# Side-chain requirements for a nanobody against a DUF2019 protein

A largely helical surface that mixes methionines and aromatic rings with amides, hydroxyls and basic groups poses a double problem. A binder must cover the nonpolar patches while offering partners to the polar groups it takes away from water. The surface examined here belongs to a DUF2019 domain-containing protein from Rhodopseudomonas, and the binder is a nanobody of 124 residues.

Target sequence: MSGTSNSTMTAGELLDRYIELSIQQGTAIDLSDGSQINRLGSKIFRINDELKSRSGDQRRILFGLLSHQNPYVRYNAATSLIRIFPVEARNVLQTIADSKWYPLAGHAGMYLHMLDTRIVNWPKPGSAD

Starting nanobody: QVQLVESGGGLVQTGDSLRLSCAASGRTRSIGIMGWFRQAPGKERELVAAIDTENGRTYYADFAKGRFTISRDNAKNMLYLRMSSLKPEDTAVYYCAAFMMTSDGDLVGNLMYWGQGTQVTVSS

The two are predicted to dock like this:
């Protein structure tokens, strides 16, 4: 109804919204609509942050999205899960980077490269700090 | 929110140098990586160079190595791209981009901000 705060939404509602926003962001990326990319990215980040803040780190609910048919959903889920499911998330990002589906392949490639140079050791499983 | 505004583009000749600037404002302390991308007509947007705002490490696409230099002025929240030995194939719109970082240091790949772009045209 209104612009409901993420804190009042169920995990399932946040998951559905995450998917919807990721698909919309993908359209904006394909159209090179920078302002929409930015706006949608901020909304997705707030959902990620809300899930992270919930008991037991509820970002885990995004795991099934690593195999979603939409590559932008897979990309976003992988970046949200990189510390929790590092092997699975990294594999998804690498597959996208190798696909040559630009611009998303470029985003995935740059993200992986920066991650590797910044973090000598990959995040430990269950690390939600 | 982060806002990015590029400047410094223009028409130059083959072999010239040019410096692009990007002014960042807003939640700039949350920026983990800044970078430059470019898009020529009819082509995909491609990475040119990036810099990690915490450790200062830089990364360059193969076509940029040896010719382009990315740098950042932390005090002014400015990102620069110094381009030398410019070629007609460098003609493109150049975009500044920022990848955000959480307070605990996670790079957030799905939260990326773009500027409006600045045109660089290199004539023969």
């Amino acid at each position: 109804m209104s612009g409901t705060s993420n804190s009042t939404m169920t995990a399932g509602e946040l998951l559905d919204r995450y998917i919807e926003l990721s698909i919309q962001q993908g359209t904006a990326i394909d159209l090179s609509d920078g302002s929409q990319i930015n706006r949608l990215g901020s909304k997705i980040f707030r959902i990620n942050d809300e899930l992270k803040s919930r008991s037991g780190d509820q970002r885990r609910i995004l795991f099934g999205l690593l195999s979603h048919q939409n590559p932008y959903v897979r990309y976003n889920a992988a970046t949200s899960l990189i510390r929790i499911f590092p092997v699975e998330a990294r594999n998804v990002l690498q597959t996208i980077a190798d696909s040559k589906w630009y611009p998303l392949a470029g985003h995935a490639g740059m993200y992986l490269h920066m991650l590797d140079t910044r973090i000598v050791n990959w995040p430990k499983p269950g690390s939600a700090d | 929110q982060v806002q990015l505004v590029e400047s410094g583009g223009g028409l130059v000749q083959t072999g010239d140098s040019l410096r692009l600037s990007c002014a960042a404002s807003g939640r700039t302390r949350s920026i983990g990586i800044m970078g430059w991308f470019r898009q020529a007509p009819g082509k995909e947007r491609e990475l040119v160079a990036a810099i990690d705002t915490e450790n200062g490490r830089t990364y360059y696409a193969d076509f940029a190595k040896g010719r382009f230099t990315i740098s950042r002025d932390n005090a002014k929240n400015m990102l620069y791209l110094r381009m030398s030995s410019l070629k007609p194939e460098d003609t493109a719109v150049y975009y500044c981009a920022a990848f955000m970082m959480t307070s605990d240091g996670d790079l957030v790949g799905n939260l990326m901000y773009w500027g409006q772009g600045t045109q660089v045209t290199v004539s023969s």

Every structure and outcome below comes from computation, and none from measurement. Residues are numbered sequentially along each chain, without an antibody numbering scheme. Each mutant carries a single new mutation in the nanobody and is compared with the incumbent, the best design up to that point.

## CDR3 against the target's helices

Changing Asn110 to Arg gives a predicted loss. The asparagine rests against the target's Ile44 and Asn76, whereas the arginine cannot be placed with confidence. A long, charged side chain may be hard to accommodate here, but the uncertain structure leaves this a conjecture.

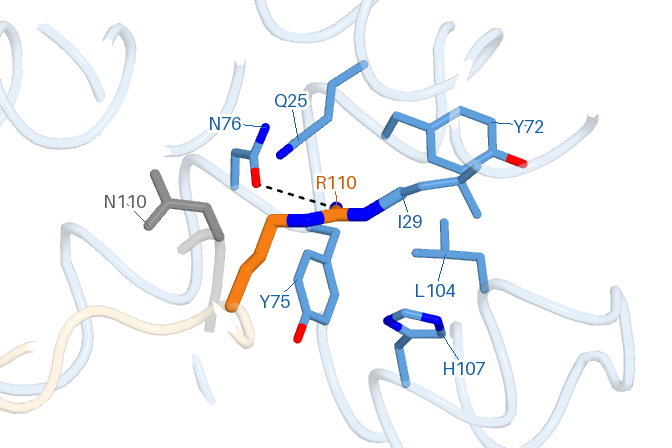
Asn110 to Arg near the target's Gln25, Tyr75 and Asn76, with the old side chain in gray, the new one in orange and target residues in blue. In every panel, a dashed line is a polar contact in that particular model; the text counts only contacts that most of the models share.

Tyr113 to Asp leaves computed binding about level. The tyrosine lies against the target's Asn38 and hydrogen-bonds to its Ser42; the aspartate meets the target's Gly34 instead, and the pose shifts. The nanobody gains packing on the target's Phe45, but loses contacts with its Arg118 and brings a positive charge near its Arg46. These changes may cancel, and the starting design remains the incumbent.

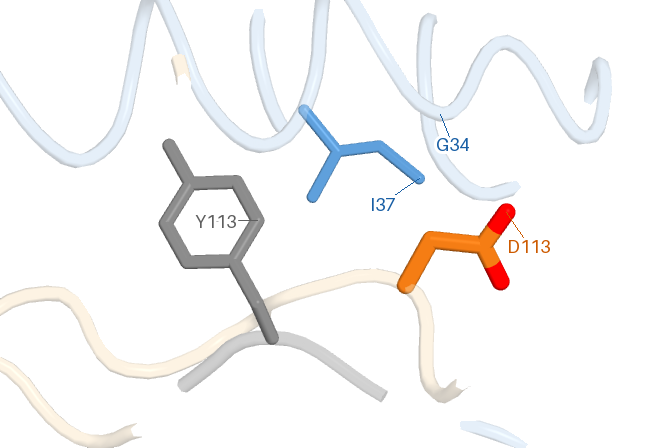
Tyr113 to Asp beside the target's Gly34 and Ile37, with the old binder laid onto the new pose.

## CDR1 and CDR2

With Asn55 to His, predicted affinity is essentially unchanged. Neither side chain at this CDR2 position keeps a steady contact with the target, which probably explains the indifference.

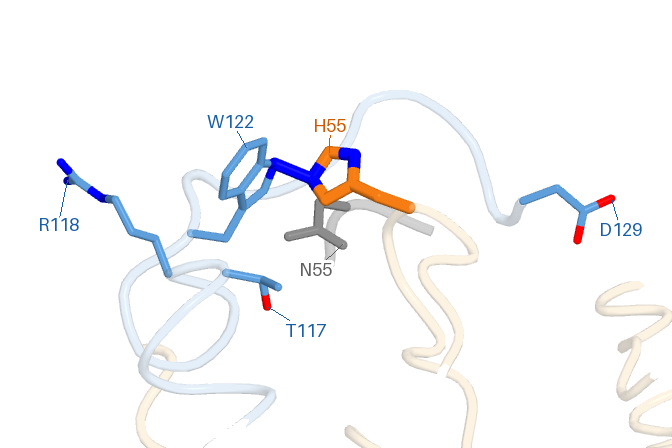
Asn55 to His, shown with the target's Thr117, Arg118 and Trp122.

Arg57 to Ser is predicted to stabilize the complex, and this mutant becomes the incumbent. The arginine has no lasting partner, while the small serine settles against the target's Thr117. Removing a bulky cation from a loop that faces the target's Arg118 may also ease the approach. Farther away, the nanobody's Gln39 and Arg45 now reach the target's Ser32, and its Phe37 moves from the target's Met110 to His107, so the benefit need not be wholly local.

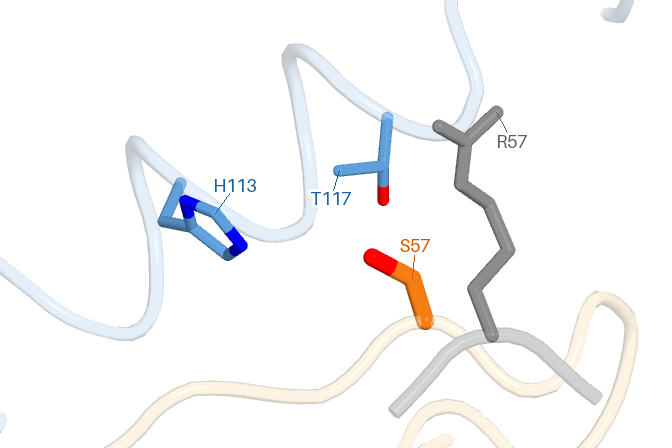
Arg57 to Ser beside the target's His113 and Thr117.

Computed binding goes down when Gly32, in CDR1, changes to Tyr. The backbone hydrogen bond to the target's Arg118 survives, and the new ring packs on that same arginine. However, the nanobody's Glu54 no longer packs there, and contacts with the target's Gly34 and Ile37 disappear. The ring may displace as much packing as it supplies, or the loop may need the backbone freedom of glycine.

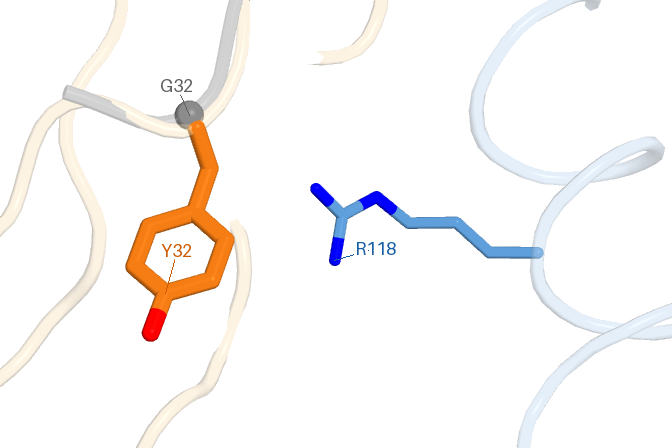
Gly32 to Tyr next to the target's Arg118.

Predicted affinity also decreases with Ile33 to Thr. Both residues touch the target's Met114, but threonine is smaller and presents a hydroxyl, plausibly a poorer match for a nonpolar methionine. The framework contacts with the target's Ser32 are lost as well.

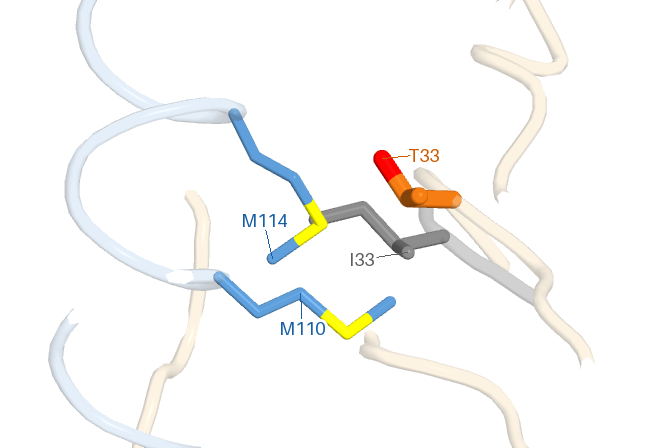
Ile33 to Thr, with the target's Met110 and Met114.

Asp52 to Glu is predicted to destabilize the complex. This CDR2 aspartate forms a salt bridge with the target's Arg118. Glutamate keeps the charge but lies against the target's Ile119 and Val120 without forming the bridge, and the nanobody's Gly32 loses its hydrogen bond to the arginine. One extra methylene seems enough to misplace the carboxylate.

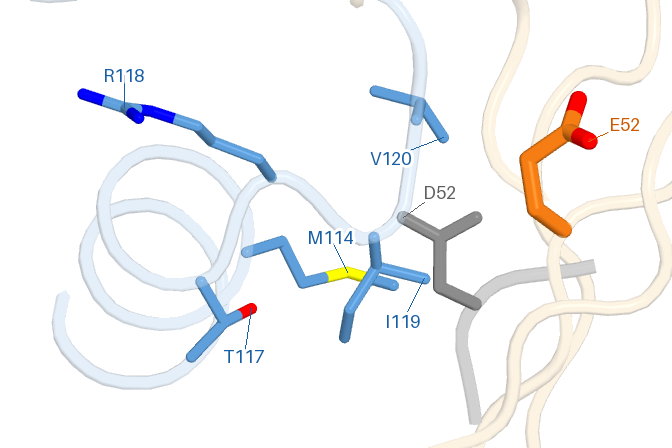
Asp52 to Glu among the target's Arg118, Ile119 and Val120.

## The base and middle of CDR3

Phe99 to Leu makes no appreciable difference to computed binding. The ring packs on the target's His107 and Met110, while leucine turns to its Tyr111, and the nanobody's Met112 lets go of the target's Ile37 and His107. An aromatic residue appears dispensable here, though the mutation is not retained.

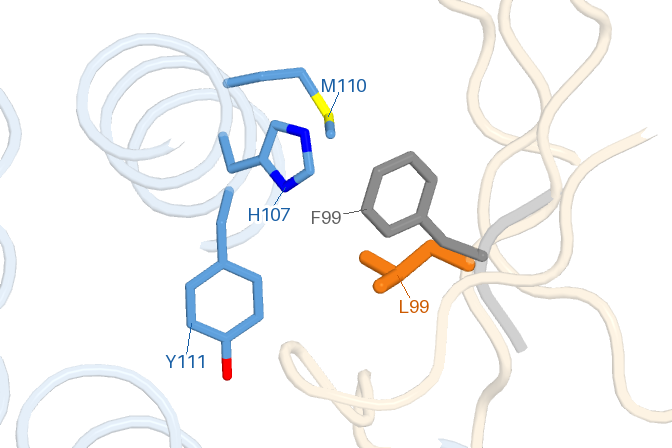
Phe99 to Leu, with the target's His107, Met110 and Tyr111.

Phe99 to Met yields a predicted gain and is carried forward alongside Ser57. Methionine likewise exchanges the target's His107 and Met110 for its Tyr111, but now the nanobody's Met112 picks up the target's Met110. Some contacts lapse, including a backbone hydrogen bond from the nanobody's Leu107 to the target's Tyr111. Since leucine finds the same direct partner, the contacts only partly explain the difference; a flexible, unbranched chain may leave its neighbours more room to pack.

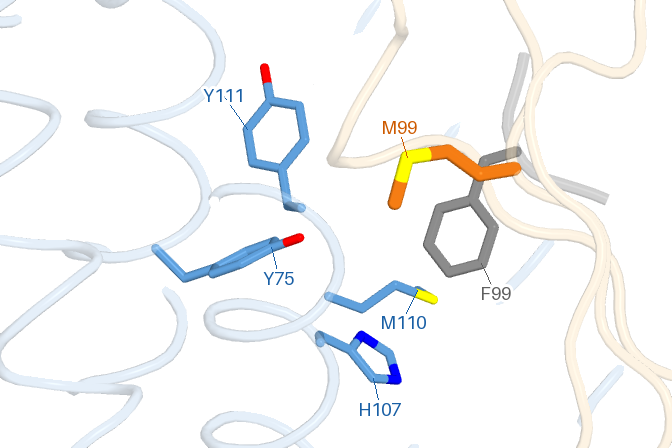
Phe99 to Met, with the target's Tyr75, His107, Met110 and Tyr111.

Asp106 to Asn is neutral in the prediction, so the incumbent stands. A salt bridge with the target's Arg83 becomes a hydrogen bond to the same residue. Apparently a polar partner suffices there, with or without a charge.

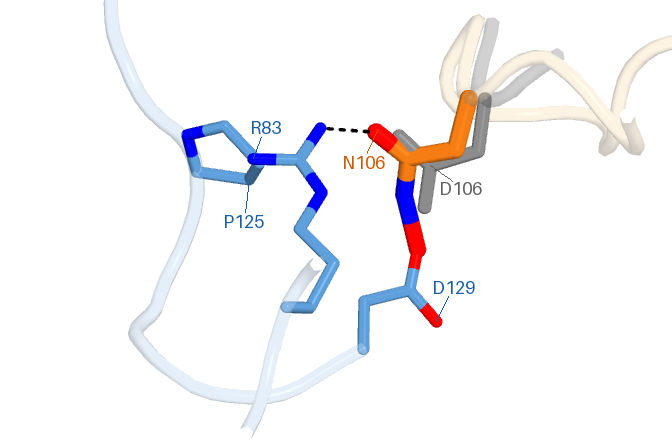
Asp106 to Asn near the target's Arg83.

Predicted affinity increases with Asn110 to Gln, which joins Ser57 and Met99 in the incumbent. By this stage the asparagine packs only on the target's Asn76. Glutamine packs on both Ile44 and Asn76 of the target, and hydrogen-bonds to its Thr79, its Ser80 and the backbone of Asn76. The residue's own backbone also bonds to the target's Gln25. The added methylene seems to bring a neutral amide within reach of polar groups that asparagine misses, without the bulk and charge of arginine.

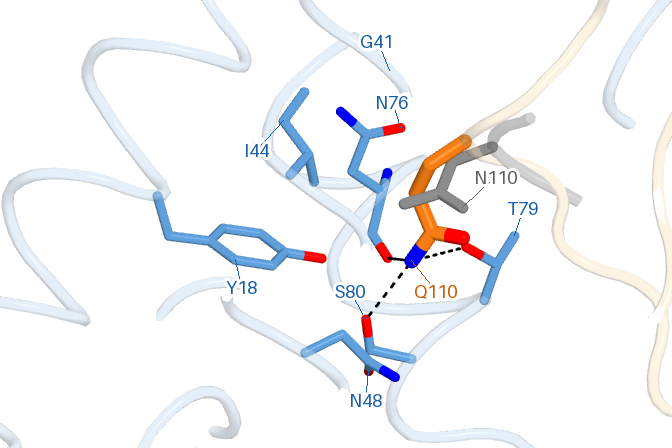
Asn110 to Gln among the target's Ile44, Asn76, Thr79 and Ser80.

## CDR2 along the target's His113 to Arg118 stretch

Computed binding holds steady for Thr58 to Ala, and threonine stays. Its hydrogen bond to the target's His113 is made through the backbone, and the alanine only grazes that histidine. Neither this bond nor the threonine side chain appears to matter much alone.

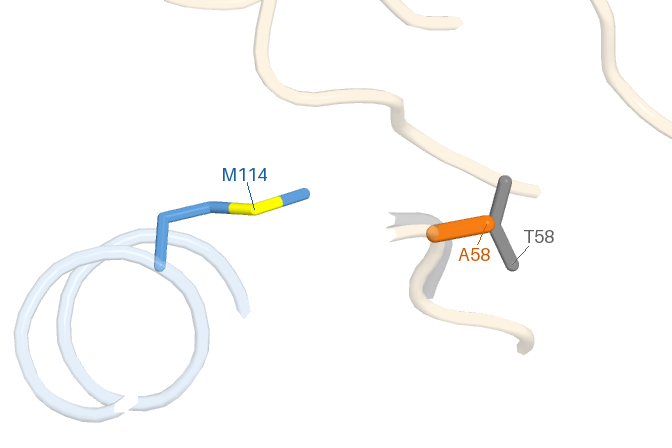
Thr58 to Ala, shown with the target's Met114.

Asp52 to Asn brings a predicted loss. The salt bridge with the target's Arg118 vanishes and the pose shifts, leaving the amide against the target's Met114 and Ile119, with a hydrogen bond to the backbone of the latter. The nanobody's Gly32 and Glu54 also lose contacts with the arginine. Glutamate preserves the charge and asparagine the size, yet both fall short, suggesting that this position needs the two together.

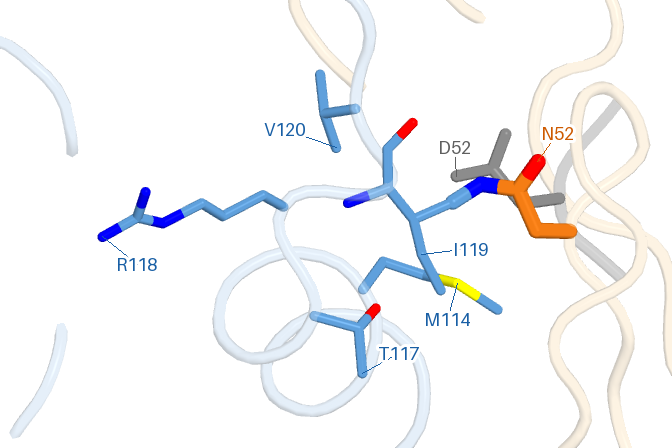
Asp52 to Asn near the target's Met114, Arg118 and Ile119.

## Side-chain size along CDR3

For Met101 to Leu, computed binding goes down. Either residue merely brushes the target's Arg118, so direct contacts do not explain the result. The nanobody's Gly105 does lose its backbone hydrogen bond to that arginine, hinting that methionine helps to shape the loop.

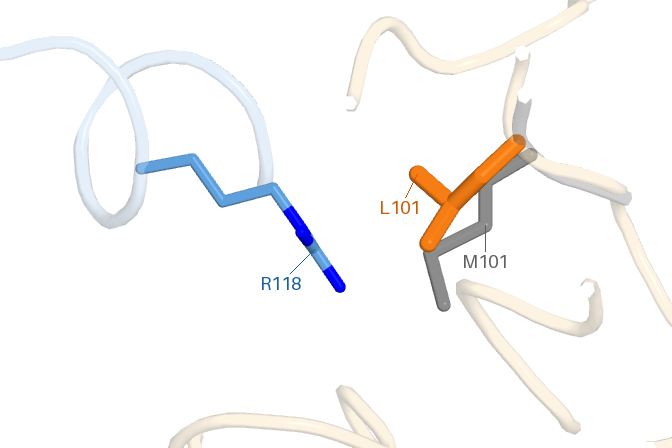
Met101 to Leu near the target's Arg118.

Leu111 to Ser is predicted to destabilize the complex. Leucine covers the target's Gly41 and Ser42, where small residues leave room on the helix for a larger partner; serine scarcely reaches them or the target's Phe45. The nanobody's Gln110 also loses its bond to the backbone of the target's Asn76, and its Tyr59 comes away from the target's Gly109 and Met110. Leucine probably both fills space and steadies its neighbour.

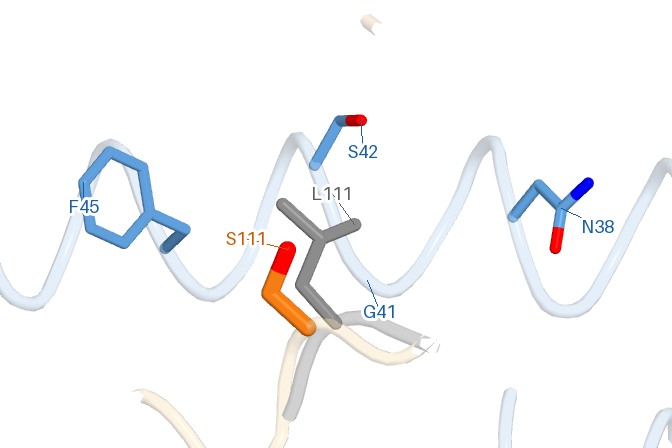
Leu111 to Ser facing the target's Gly41, Ser42 and Phe45.

With Gln110 to Ala, predicted affinity decreases. Alanine retains the backbone hydrogen bond to the target's Gln25 and the contact with its Ile44, but gives up the bonds to its Asn76, Thr79 and Ser80. New salt bridges from the nanobody's Asp106 to the target's Lys52 and Arg59 do not compensate. This supports the inference that the amide itself is what makes glutamine valuable.

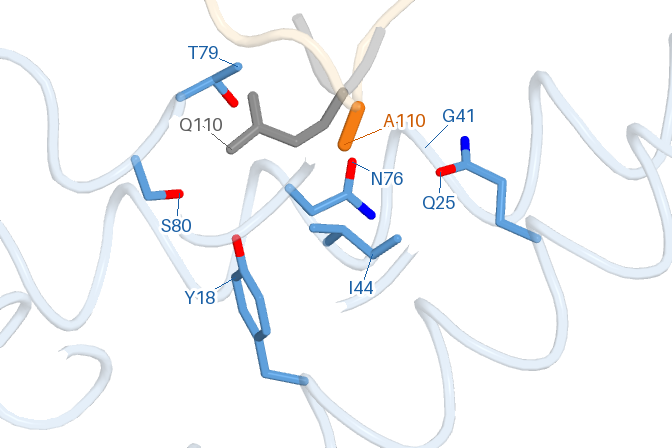
Gln110 to Ala, with the target's Gln25, Ile44, Asn76, Thr79 and Ser80.

Leu107 to Ala produces a large predicted loss. Leucine packs on the target's Tyr111 and Arg118; alanine still touches the tyrosine and meets the target's Met114, but no longer reaches the arginine. CDR2 loosens too, as the nanobody's Thr58 and Tyr59 lose contacts with the target's Gly109, Met110 and His113. The leucine appears to be a hydrophobic anchor on which packing beyond its own loop depends.

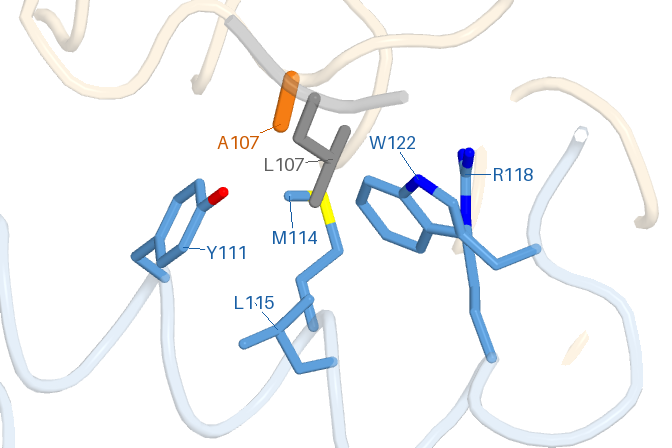
Leu107 to Ala among the target's Tyr111, Met114 and Arg118.

## The assembled interface

The best design carries Arg57 to Ser, Phe99 to Met and Asn110 to Gln. Its predicted binding is far better than that of the starting nanobody, although the modelled interface is only moderately confident.

Final nanobody: QVQLVESGGGLVQTGDSLRLSCAASGRTRSIGIMGWFRQAPGKERELVAAIDTENGSTYYADFAKGRFTISRDNAKNMLYLRMSSLKPEDTAVYYCAAMMMTSDGDLVGQLMYWGQGTQVTVSS

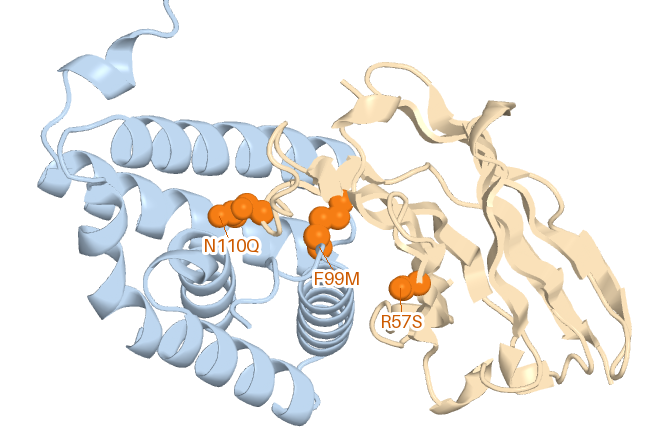
The final complex, with the target in pale blue, the nanobody in pale orange and the side chains that differ from the start as orange spheres.

The predictions favor a binder that secures both the helix bearing the target's Met110 to Arg118 and the polar pocket around its Asn76, Thr79 and Ser80. On the nanobody, the first calls for a substantial hydrophobic side chain at 107, where leucine serves, supported by isoleucine at 33, methionine at 99, a short carboxylate at 52 and a small residue such as serine at 57. The second calls for the long, neutral amide of glutamine at 110, with leucine at 111 covering the target's Gly41 and Ser42. Glycine at 32 and methionine at 101 are best kept, while positions 55, 58, 106 and 113 tolerate the one replacement tried at each.

The same predictions argue against shrinking either leucine, making position 33 polar, placing a bulky ring at 32, or using arginine at 57 or 110. They also argue against lengthening or neutralizing the nanobody's Asp52, since both changes separate it from the target's Arg118.